We start with an antibody Fv that sits against strands and loops of its target, with its third heavy-chain loop at the heart of the contact and both chains contributing around it. The target is a mannose-6-phosphate isomerase type II C-terminal domain-containing protein from a marine sediment metagenome. Every structure here is modeled, and every verdict on binding is predicted from the modeled interface, not measured.

The target sequence: MNNLLRPMYTKKSWGSEIVWAITDHYMAKTVEIEPYKITDLVVYEKKEKHIKVVYGTLVLAIGQCCGDESDLEYFEMPTGWTRYIGPGMMYRYGATHEKVGIEEISSPEMDDAIIITPVDELNFGGSK

The starting design: VH: QVQLVQSGSELKKPGASVRISCKASGYTSSDYKFNWVRQAPGQGLEWMGWIKVSTGKPTYAQAFTGRFVFSLDTSVNTAYLQINSLEAGDTAVYYCARQPRGYFFAFAYWGQGTLVTVSS VL: QSALTQPPSASGSPGQSVTISCTGTSSNIGQYNFVSWYQQHPGSAPKLIIYEVSQRASGVPDRFSGSKSGNTASLTVSGLQAEDEADYYCSSYAGKNRVVFGGGTKLTVL

Binder residues carry H: or L: for the heavy or light chain, target residues have no prefix, and numbering is sequential along each chain. H:Phe104 nestles among Ile38, Val59, Tyr74, Gly94 and Thr96, while H:Tyr103 rests on Tyr36 and H:Phe105 on Tyr74. L:Phe34 covers Val59 and Glu76, L:Glu52 hydrogen-bonds to Thr96 and His97, and H:Lys52 forms a salt bridge with Glu69.

The first step changes H:threonine 28 to isoleucine and H:aspartate 31 to glutamate, and predicted affinity holds about level. The threonine only grazes Leu122, whereas the isoleucine makes a backbone hydrogen bond with it and leans on Phe124. The longer glutamate newly reaches Ile38 and pairs with Arg92, but also approaches Glu69, whose like charge may offset the gains. The starting design remains our baseline, the best design so far, on which each step builds.

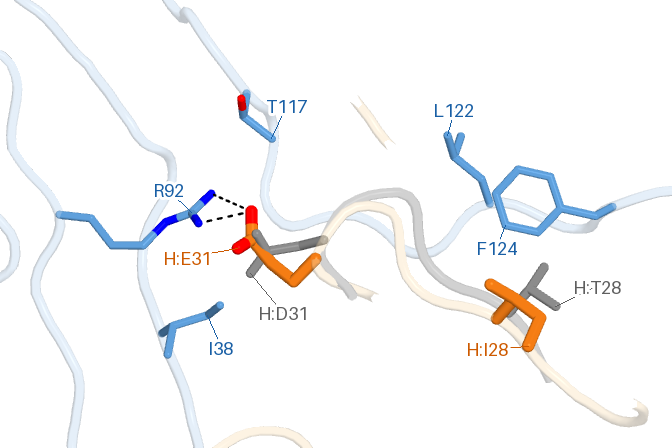
H:Asp31 to glutamate and H:Thr28 to isoleucine, with old side chains gray, new ones orange, and target residues Ile38, Arg92, Leu122 and Phe124 blue. Each close-up shows one of several predicted models, with close polar atoms joined by dashes; the text counts only contacts that most of the models share.

Next come H:tyrosine 27 to arginine and H:phenylalanine 104 to serine. Predicted affinity decreases sharply. The tyrosine lies against Leu122 and the phenylalanine fills the patch around Val59 and Tyr74, but the variant cannot be placed reliably. A small, polar serine probably leaves that patch uncovered, although this step cannot separate the mutations. Both are dropped.

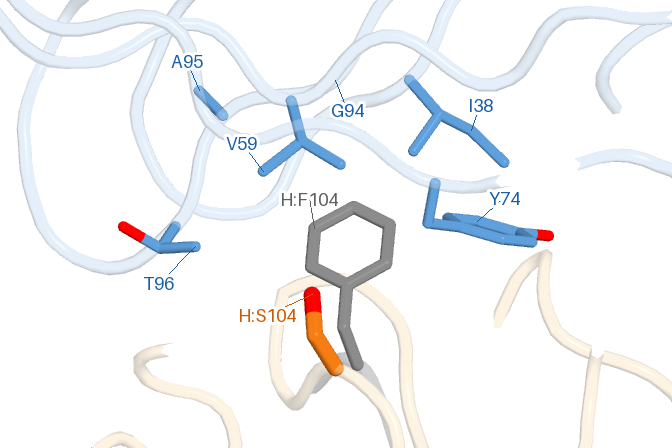
H:Phe104 to serine, overlaid on the baseline pose among target Ile38, Val59, Tyr74 and Thr96.

Changing H:serine 30 to glutamate leaves predicted affinity much the same. Either residue merely brushes Asp120, so the added charge seems to have little to act on. We keep the serine.

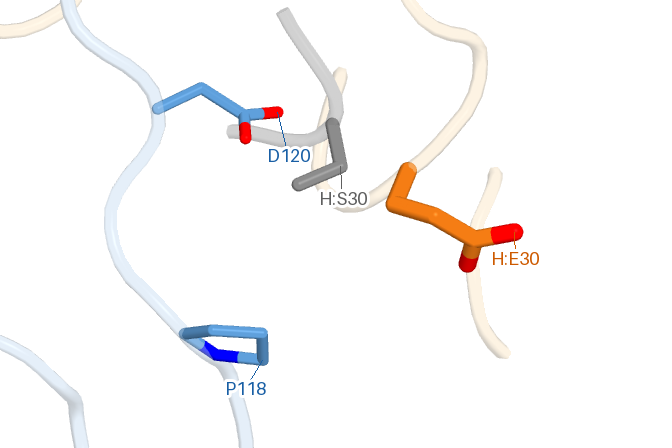
H:Ser30 to glutamate, near target Pro118 and Asp120.

With L:phenylalanine 34 to aspartate, we get a far poorer predicted binder. The ring covers Val59 and Glu76, and without it no dependable pose emerges. Aspartate would plausibly cost twice, removing nonpolar cover from the valine and putting a negative charge beside the glutamate. The phenylalanine stays.

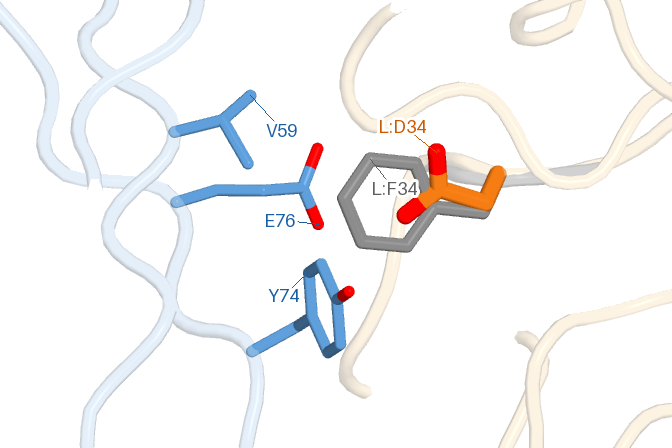
L:Phe34 to aspartate, overlaid on the baseline pose beside target Val59, Tyr74 and Glu76.

Next door, we take L:asparagine 33 to histidine, and predicted affinity decreases. Both residues touch Glu76 and hydrogen-bond to it through the backbone, and H:Lys57 even gains contact with Asp68. The contacts do not explain this loss, and the baseline stands.

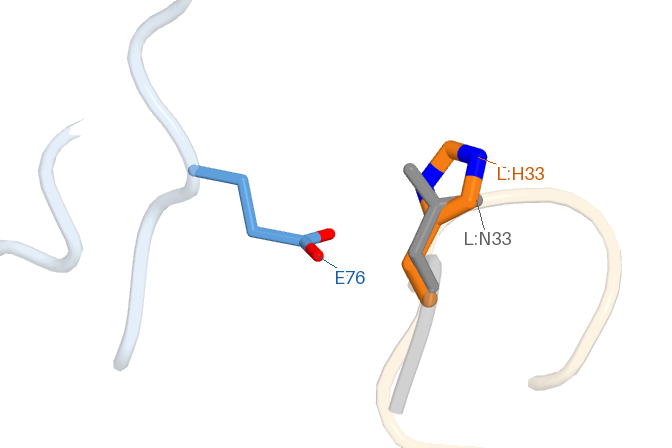
L:Asn33 to histidine, beside target Glu76.

H:serine 54 to phenylalanine, together with H:tyrosine 109 to histidine, gives a comparable predicted binder. Where the serine hardly reaches Thr117, the ring lies across Thr117, Pro118 and Leu122. Position H:109 has no lasting contact either way. Meanwhile L:Glu52 comes close to Glu76, and that repulsion may cancel the extra packing. Neither mutation is kept.

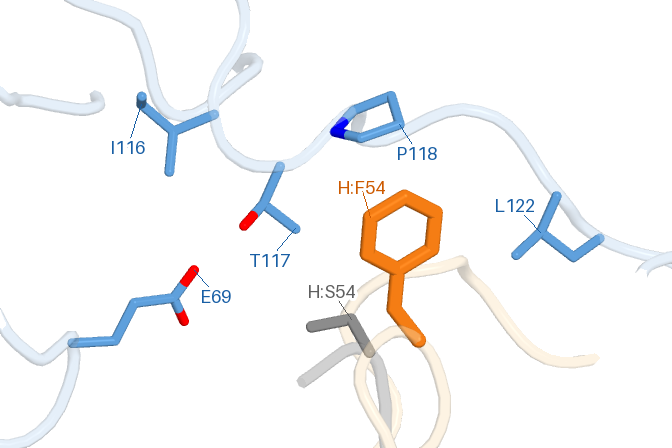
H:Ser54 to phenylalanine, with target Thr117, Pro118 and Leu122.

Now we change L:tyrosine 51 to phenylalanine and L:tyrosine 93 to glycine. Predicted affinity is essentially unchanged. The framework ring at L:51 still rests on Tyr36 but loses its hydrogen bond. The glycine gives up a bond to Glu73 and contact with Tyr74, and L:Asn97 releases the backbone of Ser70 and Leu72. New heavy-chain contacts with Thr117 may compensate. We stay with the baseline.

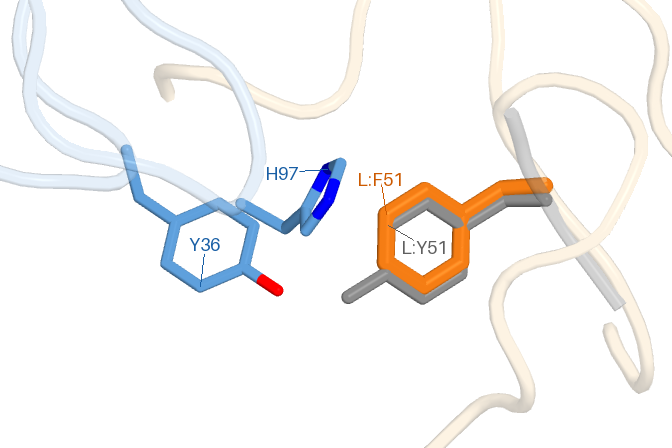
L:Tyr51 to phenylalanine, with target Tyr36 and His97.

For L:tyrosine 32 to isoleucine with L:glutamine 55 to histidine, predicted affinity hardly moves. Isoleucine settles onto Tyr74, Phe75 and Glu76, a stretch the tyrosine only skims, and histidine keeps the glutamine's contact with His97. Against that, L:Asn97 loses its bonds to the target backbone and L:Glu52 nears Glu76. It looks like an even trade, and neither mutation goes forward.

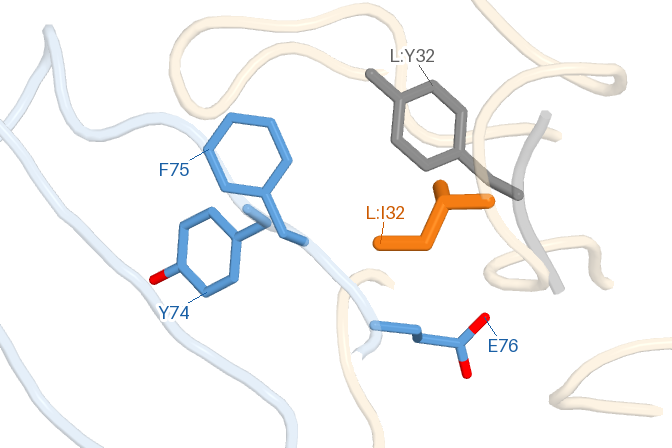
L:Tyr32 to isoleucine, against target Tyr74, Phe75 and Glu76.

Pairing H:arginine 101 to tyrosine with L:phenylalanine 34 to methionine makes a poorer predicted binder. The tyrosine keeps Ile38 and adds Val119 and Phe124, and the methionine still covers Val59 and Glu76, but L:Glu52 loses its hydrogen bond to Thr96. A flexible methionine may be an imperfect substitute for a flat ring, though either mutation could be responsible. We discard both.

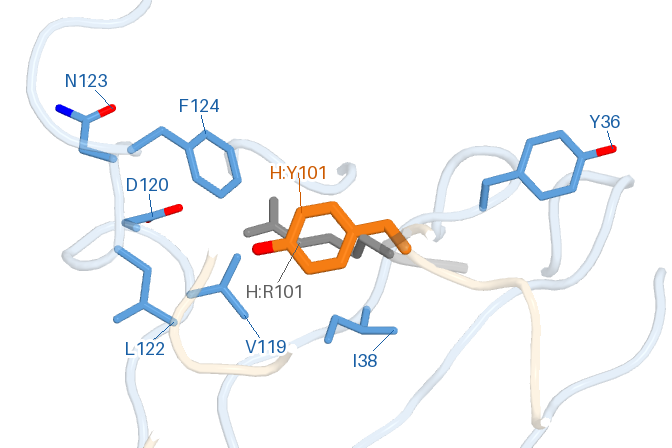
H:Arg101 to tyrosine, among target Ile38, Val119 and Phe124.

We turn to H:lysine 52 to tyrosine, in the second heavy-chain loop. Predicted affinity increases. The lysine has its salt bridge to Glu69, but also sits near the positive Arg92. Tyrosine lies against Glu69 and hydrogen-bonds to its backbone, so it likely holds the same spot without the repulsion. A salt bridge has to be judged with its neighbors in view. This becomes the baseline.

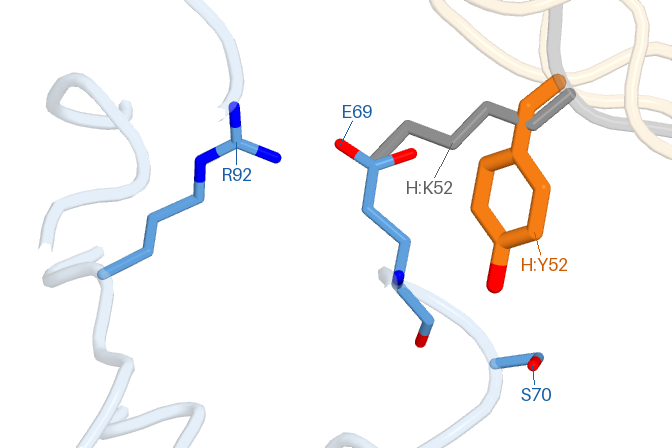
H:Lys52 to tyrosine, with target Glu69, Ser70 and Arg92.

On that design, H:tyrosine 103 to isoleucine and H:phenylalanine 104 to tyrosine yield a better predicted binder. Isoleucine keeps the contact with Tyr36. The new tyrosine holds Val59, Tyr74 and Thr96 while letting go of Ile38 and Gly94, and elsewhere H:Arg98 meets Phe124. The loop may simply seat better, but the local contacts offer no clear reason, and neither mutation can take the credit alone. Both join the baseline.

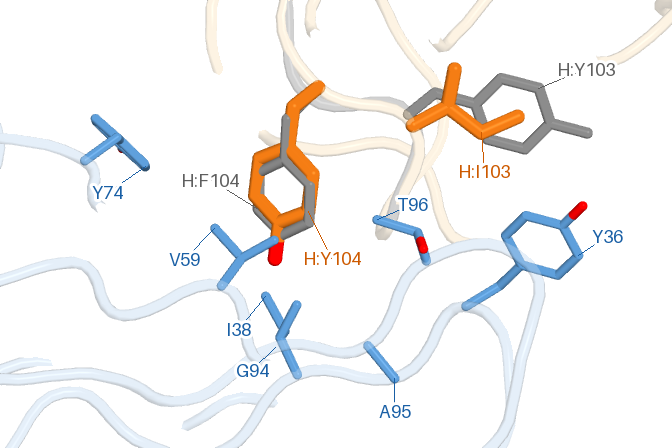
H:Phe104 to tyrosine and H:Tyr103 to isoleucine, with target Tyr36, Val59, Tyr74 and Thr96.

H:tyrosine 27 to arginine returns, now with H:serine 54 to proline, and predicted affinity stays about where it is. In this baseline the tyrosine touches Ser127 and the serine hydrogen-bonds to Glu69, while neither replacement holds a contact. Other bonds to Gly125 and Glu69 go too, perhaps balanced by gains such as a salt bridge from H:Lys57 to Asp71. We keep neither, but tolerance of the arginine here suggests that serine at H:104 drives the earlier large loss.

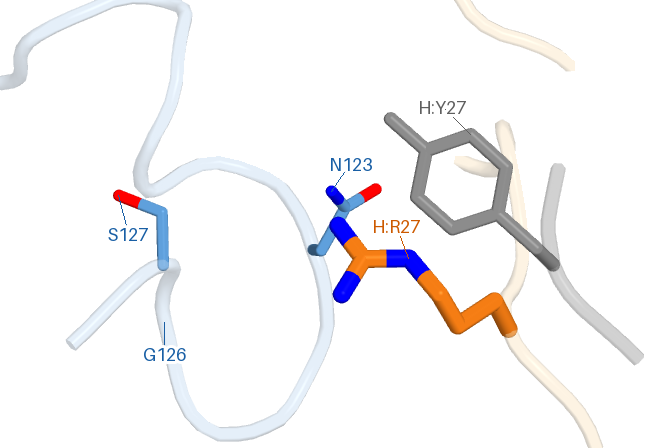
H:Tyr27 to arginine, near target Asn123, Gly126 and Ser127.

Then we combine H:tyrosine 32 to serine with H:threonine 59 to glutamate. Predicted affinity increases. The bulky tyrosine presses on Glu69, Thr117 and Leu122, whereas serine keeps Leu122 and hydrogen-bonds to Glu69, although H:Tyr52 loses its bond to that residue's backbone. Position H:59 only grazes Ser70 before and after. A compact hydroxyl partner for the carboxylate is the likelier explanation, but it is not tested alone. Both mutations carry forward.

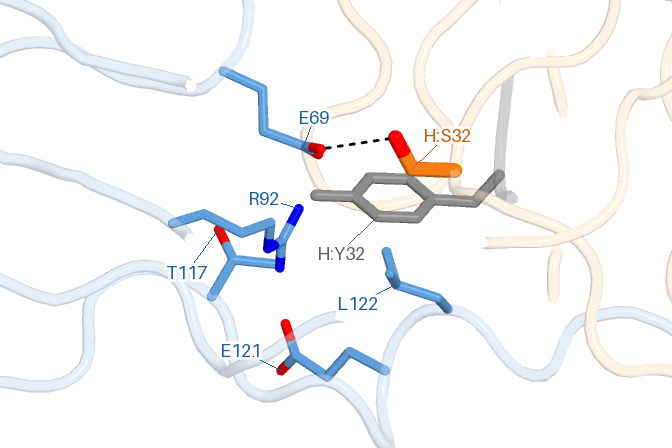
H:Tyr32 to serine, with target Glu69, Thr117 and Leu122.

Take H:isoleucine 103 back to tyrosine and H:tyrosine 104 to arginine, and predicted affinity decreases steeply. The baseline pair covers Tyr36, Val59, Tyr74 and Thr96, while the variant finds no trustworthy placement. Since earlier baselines accommodate tyrosine at H:103, suspicion falls on the arginine, whose charge would be costly to bury in a largely nonpolar patch. The baseline is retained.

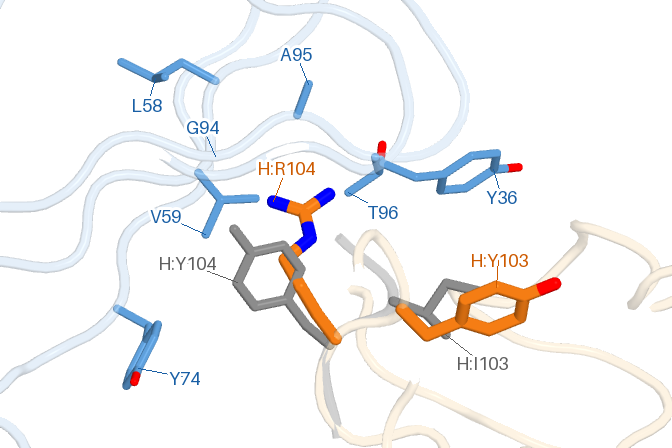
H:Tyr104 to arginine and H:Ile103 to tyrosine, overlaid on the baseline pose with target Tyr36, Val59, Tyr74 and Thr96.

Mutating H:glycine 26 to arginine makes no appreciable difference to predicted affinity. The glycine's backbone hydrogen-bonds to Gly125, while the arginine just skirts Phe124 and Gly125. Neighboring H:Tyr27 takes over the backbone bond, which may explain the tie. We keep the glycine.

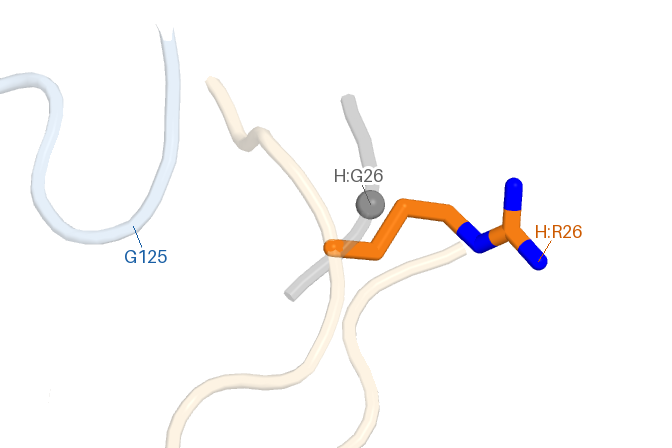
H:Gly26 to arginine, beside target Gly125.

The best design overall therefore carries five heavy-chain mutations: H:tyrosine 32 to serine, H:lysine 52 to tyrosine, H:threonine 59 to glutamate, H:tyrosine 103 to isoleucine and H:phenylalanine 104 to tyrosine. It is a far better predicted binder than the start, with a confidently modeled interface.

Its sequence: VH: QVQLVQSGSELKKPGASVRISCKASGYTSSDSKFNWVRQAPGQGLEWMGWIYVSTGKPEYAQAFTGRFVFSLDTSVNTAYLQINSLEAGDTAVYYCARQPRGIYFAFAYWGQGTLVTVSS VL: QSALTQPPSASGSPGQSVTISCTGTSSNIGQYNFVSWYQQHPGSAPKLIIYEVSQRASGVPDRFSGSKSGNTASLTVSGLQAEDEADYYCSSYAGKNRVVFGGGTKLTVL

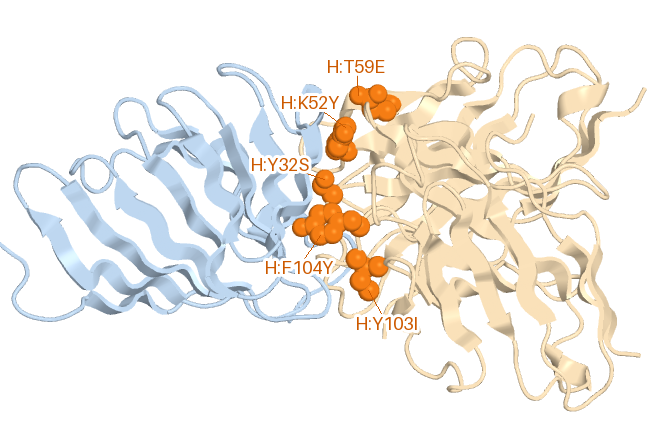
The final complex, with the target pale blue, the binder pale orange, and side chains that differ from the start as orange spheres.

So what does this target want? The predictions favor aromatic rings over the strand surface around Val59, with phenylalanine or tyrosine at H:104 and phenylalanine at L:34, supported by H:Phe105 on Tyr74. Against Tyr36, H:103 supplies nonpolar packing, and isoleucine suffices. Around Glu69, with Arg92 close by, they favor neutral side chains bearing hydroxyls: tyrosine at H:52 and, less certainly, serine at H:32. The best model also keeps the hydrogen bonds from L:Glu52 to Thr96 and His97, sets H:Arg101 against Ile38, Val119 and Leu122, and surrounds Phe124 with heavy-chain loop and framework residues.

The predictions argue against a small polar or positively charged residue at H:104, an acid at L:34 facing Glu76, and histidine in place of L:Asn33. Extra packing at H:28, H:54 or L:32 brings no predicted gain in the combinations tried. What they favor is an intact aromatic core, with polar partners suited to all the charges around them.